User: What chemical problem does this site on bacterial 6-aminohexanoate-dimer hydrolase pose for a 71-residue minibinder?

Target: MRLQLCFVPLLAAVWLTLNASPSVGGDSNADRLPRSSPESQGISSEAILEFVNAADQQVDQMHSFMLVRHGRVVAEGWWAPEAADKPHILWSLSKSFTSMAVGLAVEEGKLSIDDKVLSFFPDEAPDDPSANLKAMTVRDLLTMATGHDPIPHMEPDDQWVEKFLATPVVKQPGSDFLYSTPGTFMLSAIVQKVTGETVNDYLKPRLFTPLGIKDPRWDKNPQGITIGGYGLYICTEDIAAFGQFLLQGGKWNGKQLVPEEWVAKATSLQIDNPDGPHSGNADWRQGYGFQFWQCRHNAFRGDGRDGQICLVLPEHDAVIAITAKTSQMQLQLDLIWKHLLPAFKDSPLPEDKTSHARLKSKLKMLRVKSAE

Starting binder: MKKFDLFSEEIREIFALAAIYFDKYYEMRRFFRRLFKENKGNPKYIEWLKSTPLYKEYLELKEIMDYYLYV

The predicted pose of the binder on its target:
């Protein structure tokens, strides 16, 4: 019948159109995202300038900003002395890269997210593990639902795996969200156990090099395990490339680097967190994936202490990368919601060379204000 | 070499401050979460709980601990 014939050709055409979107990093500069004017990508230079001015005035301190739309960088700026080639500490944004390492290890058949955490560490296990500790799975680490209360308190001189396994699991794993940086360290330790490589080394040929992220620093604990929960240092465009990679379902330059199903799961709602951290901050209470926050506006993000943000906006085909040193992380998101979100249009805007020049001039003159 | 010296100054500060406030924060967190769960059918009582000096003390601890635990 008529509708069935339209479905087959139309679906193929739509699929080709989506896959024919501008290839990110596919030109002669494969290690970089291509650049474009904002207007050609359906967002005005004036709206971006309003955001940049507001962030420059209200957020103490912004360090960098990149906006990617339709796979093209439409605005980029660094607050001096920050620079495009200067790596920045990511803090907990590191956790989202650890999630990709877990997904790769799952795809390689090295573990399942339903595997028991204790099964990886027979030598570090306590002599008489509780029923709750025995029930804890890799999934429970990924979703921040270990059943600890309190979470493990890691001291520098501790054996970190042993300390984690010795900490009482007082609730059923999977029952309650409680943010746990030690839980993400255990994901890193598990990946190292099953692959024989640190997470940093494991990701290098599989994710970092393909995205153009060259030999990044990722700090290790005293036992030589990539920390996983923090300690990654990369440049702002590396954050933007990671966000674009996620937006493309784990694909980069025509290659599936991480399974599309894993990226979809990791960046979607896996557990509710109505009592999430940062009282009064709505974007910390929208749910959690596999080491990713859900946001309002059908967005998701990885973020780190002091305002490191990889924000992905699927409804707008956009990625926003921010580095900063600020305690007001909801303000960074609120300024995006106020100034950028309503400015995304479905079609190209008329060329505006005057506004674009003003935006570029402002972005070049950004400086970190004197801060304490 | 001491293992503490392997960490950055920012990370060492996290360990030191967390050790000061860790137990009190988690005790108060468990207390208020229990009260809110037990009283979820009484929104006026929950609103009153949130107005108490004890709840304000908890929120101050939460802000400190969220900064150091959410890294």
């Amino acid at each position: 019948m008529r509708l069935q014939l339209c479905f087959v050709p139309l679906l193929a055409a739509v699929w080709l159109t989506l896959n024919a979107s501008p290839s990110v990093g596919g030109d002669s500069n494969a290690d970089r995202l291509p650049r474009s004017s904002p207007e050609s990508q359906g967002i005005s230079s004036e709206a971006i300038l309003e955001f940049v001015n507001a962030a420059d005035q209200q957020v103490d301190q912004m360090h960098s900003f990149m906006l990617v739309r339709h796979g093209r960088v439409v605005a980029e700026g660094w607050w001096a002395p920050e620079a495009a080639d200067k790596p920045h500490i990511l803090w907990s944004l590191s956790k989202s890269f650890t999630s990709m390492a877990v997904g790769l290890a799952v795809e390689e058949g090295k573990l399942s997210i339903d595997d028991k955490v204790l099964s990886f560490f027979p030598d570090e296990a306590p002599d008489d593990p509780s029923a709750n500790l025995k029930a804890m799975t890799v999934r429970d680490l990924l979703t921040m639902a270990t059943g600890h209360d309190p979470i493990p308190h890691m001291e520098p001189d501790d054996q970190w795996v042993e300390k984690f396994l010795a900490t009482p699991v007082v609730k059923q794993p999977g029952s309650d969200f409680l943010y746990s940086t030690p839980g993400t360290f255990m994901l890193s330790a598990i990946v190292q156990k099953v692959t024989g490589e640190t997470v940093n080394d494991y990701l290098k040929p599989r994710l970092f090099t393909p995205l153009g992220i060259k030999d990044p620093r990722w700090d290790k604990n005293p036992q030589g395990i990539t920390i996983g929960g923090y300690g990654l240092y990369i440049c702002t465009e590396d954050i933007a490339a990671f966000g674009q990679f996620l937006l493309q379902g784990g694909k980069w330059n025509g290659k599936q680097l991480v399974p599309e199903e894993w990226v979809a799961k990791a960046t979607s709602l896996q557990i509710d967190n109505p009592d999430g951290p940062h009282s009064g901050n709505a974007d910390w209470r929208q749910g959690y994936g596999f080491q990713f926050w859900q946001c309002r506006h059908n967005a998701f993000r990885g973020d780190g202490r002091d305002g490191q943000i990889c924000l992905v906006l699927p409804e707008h085909d956009a990625v926003i990368a921010i580095t900063a040193k600020t305690s007001q992380m909801q303000l960074q998101l609120d300024l995006i919601w106020k100034h950028l979100l309503p400015a995304f249009k479905d079609s190209p805007l008329p060329e505006d060379k005057t506004s674009h020049a003003r935006l570029k001039s402002k972005l070049k003159m950004l400086r970190v204000k004197s801060a304490e | 070499m001491k293992k503490f010296d392997l960490f950055s100054e920012e990370i060492r500060e996290i360990f030191a401050l967390a050790a000061i406030y860790f137990d009190k924060y988690y005790e108060m967190r468990r207390f208020f979460r229990r009260l809110f769960k037990e009283n979820k059918g009484n929104p006026k009582y929950i609103e009153w709980l949130k107005s108490t000096p004890l709840y304000k003390e908890y929120l101050e601890l939460k802000e400190i601990m969220d900064y150091y635990l959410y890294v």

Expert: The site is mostly loops, where prolines and aromatic rings lie among acidic and basic side chains. A binder has to cover the nonpolar patches without stranding charges away from water. All structures and outcomes here are computed, with no experimental check.

User: What do F22->H and R33->Q do together in the binder's first helix?

Expert: The starting design has no reliable pose, so neither old residue has known partners. Predicted binding stays about level, and the parent is kept. H22 does lie against target P150 and hydrogen-bonds to the I151 backbone, while Q33 hydrogen-bonds to K171 and D275, but this brings no net gain.

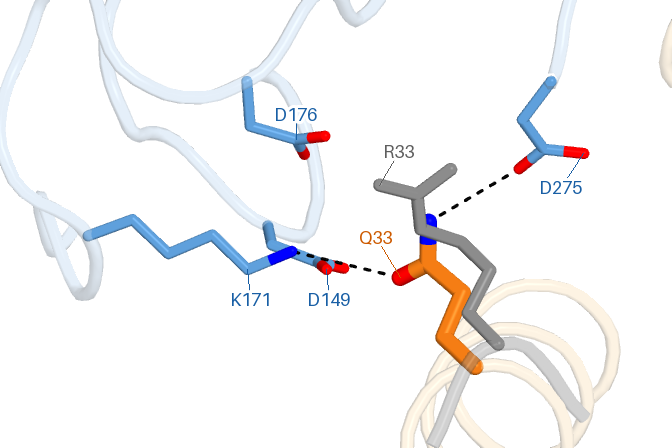
R33->Q near target D149, K171, D176 and D275, with the old side chain gray, the new one orange and target residues blue. Dashes in these pictures mark polar contacts in a single prediction; some don't hold up in repeat predictions, and the text doesn't count them.

User: And K62->Y, in the third helix?

Expert: K62 likewise has no assignable contacts. Trading its charge for a ring makes little difference to predicted binding, and the placement remains uncertain.

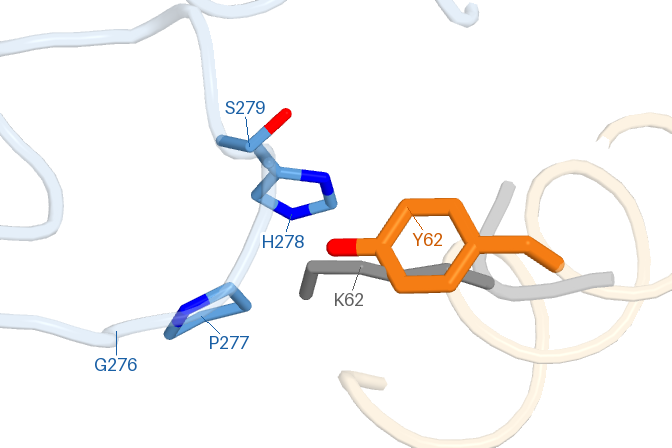
K62->Y near target G276, P277, H278 and S279.

User: What about F22->I with D66->S?

Expert: These remove a first-helix ring and a third-helix charge, both without established partners. The design is predicted to bind more weakly. With no dependable pose, neither mutation can be singled out.

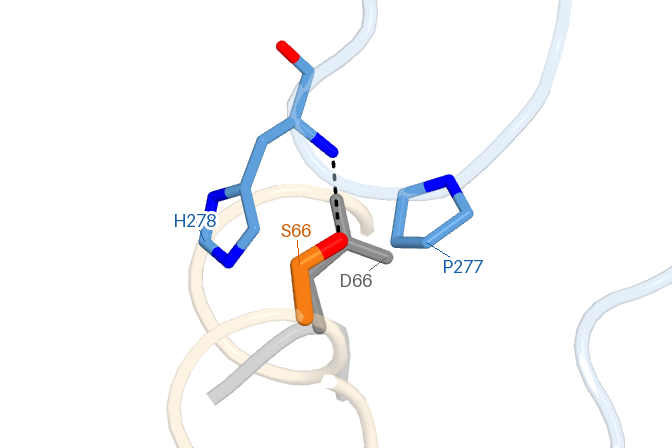
D66->S near target P277 and H278.

User: Suppose D66->P comes alone?

Expert: The parent still offers no contacts for D66, and predicted binding is essentially unchanged. Proline can disrupt a helix, but an unsettled pose says little about whether it suits this position.

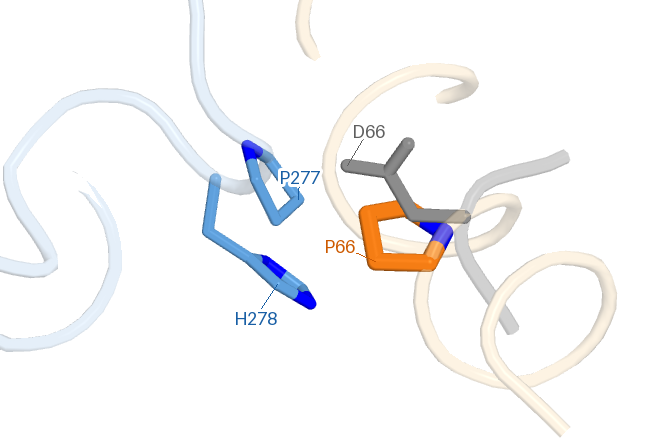
D66->P near target P277 and H278.

User: How does I11->M fare?

Expert: I11, in the first helix, has no defined partners yet. The more flexible methionine leaves predicted binding where it was and the pose unresolved, so the starting design remains the parent.

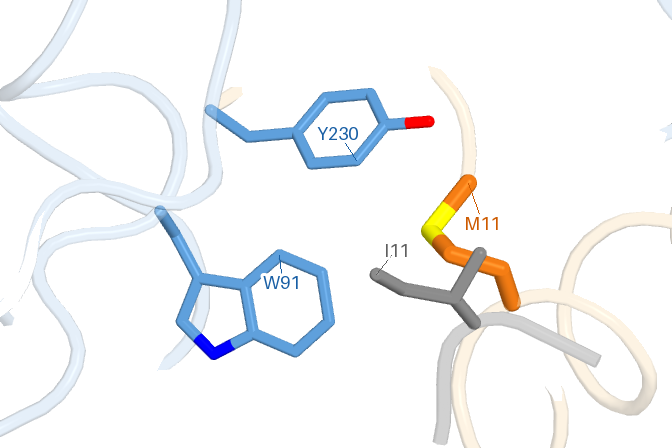
I11->M near target W91 and Y230.

User: What happens with K3->P?

Expert: K3 sits in the N-terminal loop, with no trustworthy contacts. The modelled interface improves, and this design becomes the parent. A pose now emerges, with P3 resting against target P156, D157 and P222. Proline probably stiffens the loop while offering a compact nonpolar surface to the target's prolines.

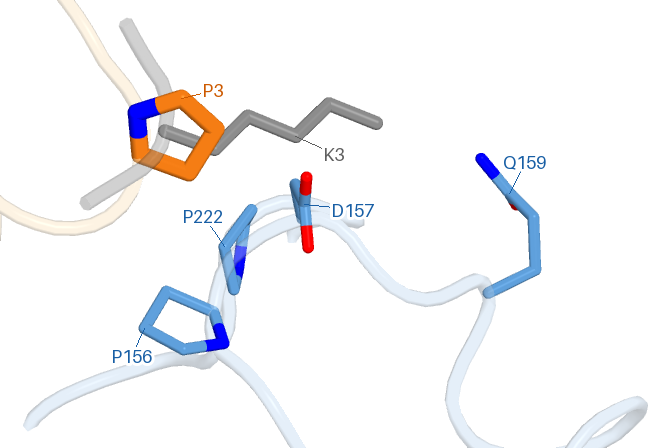
K3->P near target P156, D157, Q159 and P222.

User: What follows from pairing I14->S with F22->V?

Expert: In the parent's first helix, I14 contacts target W91 and R305, and F22 covers P150, I151 and H153. This design is predicted to bind more weakly, and it loses the defined pose. Shrinking both side chains plausibly removes too much nonpolar contact, though their shares cannot be separated.

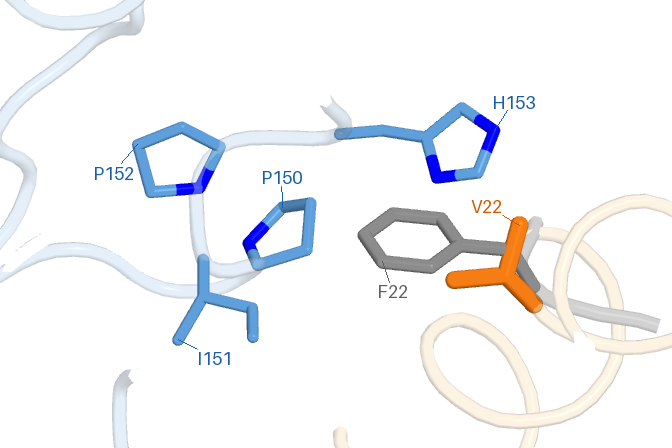
F22->V near target P150, I151, P152 and H153.

User: And F22->Y by itself?

Expert: This adds a hydroxyl to the ring lying over target P150, I151 and H153. The modelled interface holds about steady, and the parent stays. Y22 keeps P150 and H153 and hydrogen-bonds to the I151 backbone. Elsewhere, binder Y67 meets target D306, while binder R33 loses its salt bridge to D176. Either ring seems acceptable here.

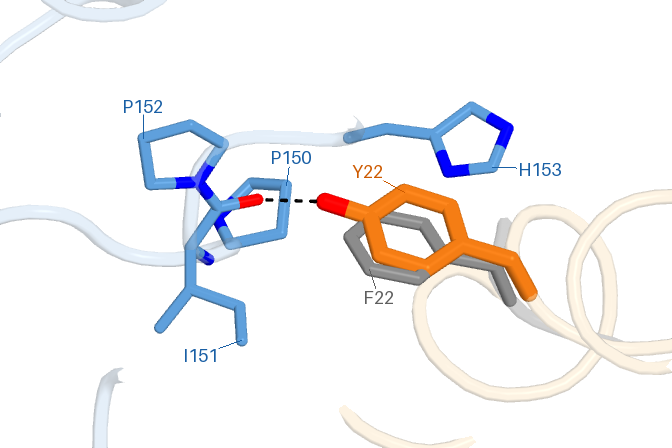
F22->Y near target P150, I151, P152 and H153.

User: What does A18->V do, one turn away?

Expert: A18 only grazes target H153. With valine, the design is predicted to bind more tightly and becomes the parent. V18 also just brushes H153, so local contact does not explain the gain. A subtle repositioning may contribute: binder E10 gains a salt bridge to target K325, although it also nears the like-charged D306, as binder R29 does K171.

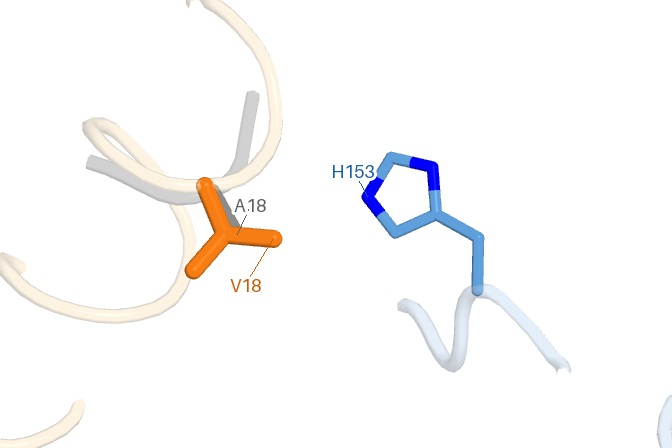
A18->V beside target H153.

User: How about P3->F?

Expert: P3 nestles against target P156, D157 and P222. The modelled interface deteriorates with phenylalanine, so proline stays. F3 reaches only P222, which suggests that proline's shape or rigidity matters more than nonpolar bulk.

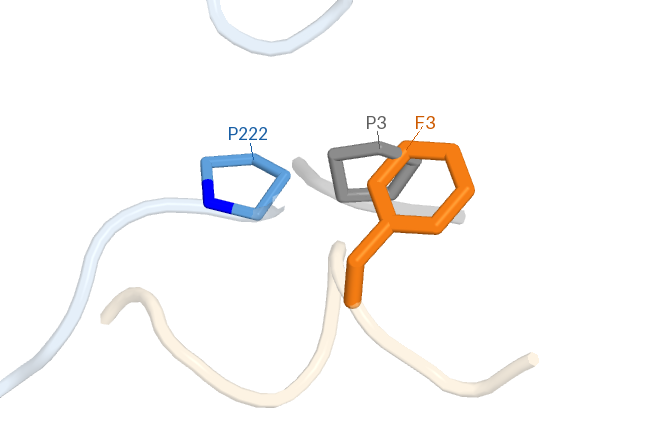
P3->F beside target P222, with the old binder laid onto the new pose.

User: And R29->I?

Expert: R29, in the first helix, forms a salt bridge with target D149 but sits near the positive K171. Weaker binding is predicted for this design. I29 makes no lasting target contact. Binder R33 switches to D149, abandoning D176 and D275, and binder D66 leaves P277, although V18 settles against H153. Two arginines apparently serve this acidic patch better than one.

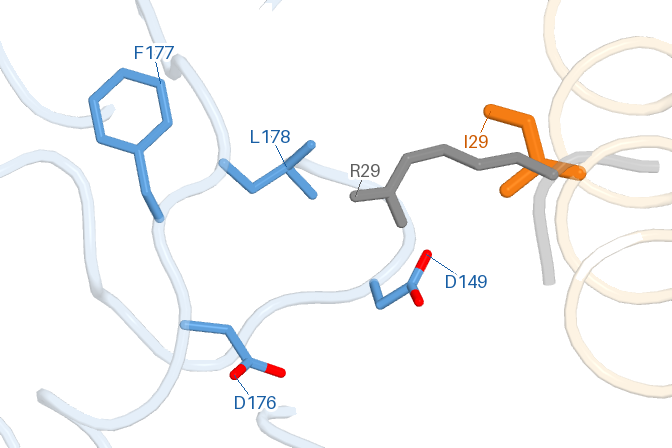
R29->I near target D149, D176, F177 and L178.

User: What about R33->K?

Expert: R33 forms salt bridges with target D176 and D275, also close to K171. Predicted binding is much the same, and the parent keeps arginine. K33 remains near K171 and pairs only with D275, so the D176 bridge looks dispensable.

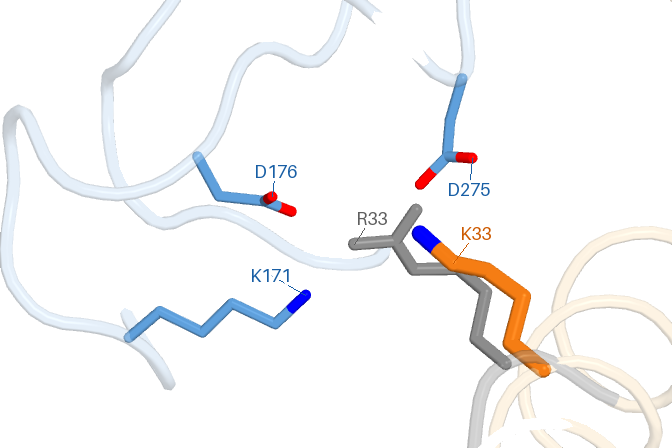
R33->K near target K171, D176 and D275.

User: What comes of Y26->F with Y68->Q?

Expert: Y26, in the first helix, lies on target P150 and I151, while Y68, in the third, leans on R305. The modelled interface improves, and both mutations pass into the parent. F26 keeps the same partners, and Q68 hydrogen-bonds to R305. Binder L69 gains contact with target I151, while binder Y67 loses a hydrogen bond to R305. Phenylalanine may suit the nonpolar patch, or glutamine the arginine, but neither mutation is tested alone.

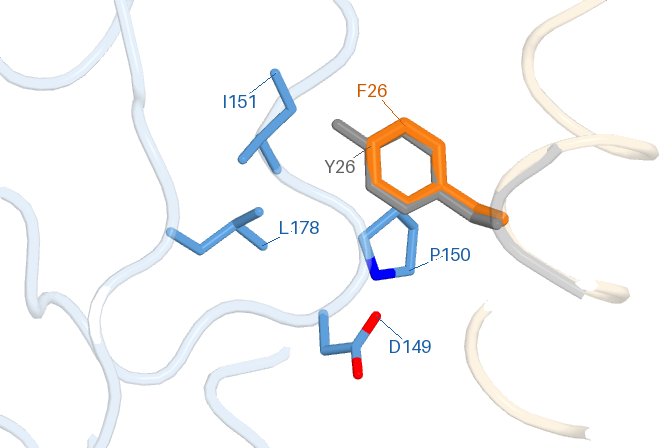
Y26->F near target D149, P150, I151 and L178.

User: And the charge reversal K44->E?

Expert: K44, in the second helix, has no persistent contact with the target. Predicted binding hardly moves, and the parent is retained. Binder F26 picks up target L178, but E44 stays clear of the interface, which probably explains the tolerance.

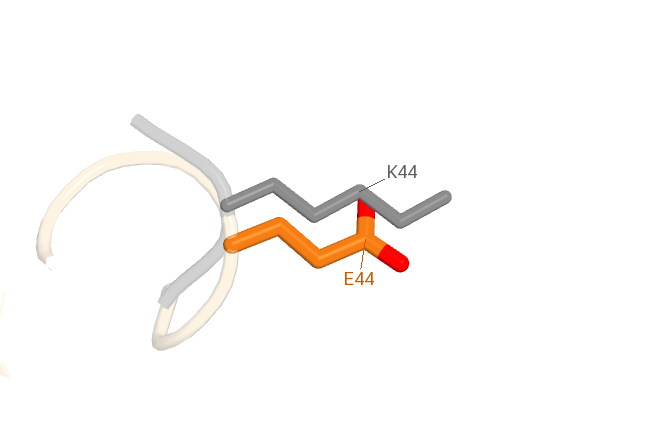
K44->E, with no target residue close enough to be drawn.

User: Which design is best overall?

Expert: The one carrying K3->P, A18->V, Y26->F and Y68->Q. It is predicted to bind far more tightly than the starting design, with a confidently modelled interface.

Final binder: MKPFDLFSEEIREIFALVAIYFDKYFEMRRFFRRLFKENKGNPKYIEWLKSTPLYKEYLELKEIMDYQLYV

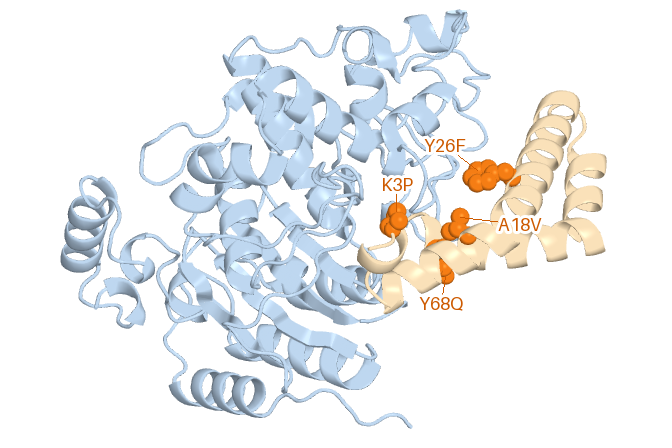
The whole final complex, with the target pale blue, the binder pale orange and side chains that differ from the start as orange spheres.

User: So what does this target want from a binder?

Expert: The predictions favor a long nonpolar face with charged partners at its ends. Proline suits binder position 3, joining F4, L6 and F7 over the target patch around P156 and P222. Binder I11 and I14 cover target W91, while V18 and rings at 22 and 26 cover P150, I151 and H153. Arginine at 29 and a positive residue at 33 meet the target's aspartates, and binder E10 pairs with K325 at the other end.

The binder's C-terminus adds a second contact surface, though its residues are mostly untested individually. D66 meets target P277 and H278, Y67 and Q68 hydrogen-bond to R305, Y70 lies against Y179 and W293, and V71 bonds through its backbone to S92 and R305.

The predictions argue against phenylalanine at 3, trading the charge at 29 for isoleucine, and shrinking 14 and 22 together.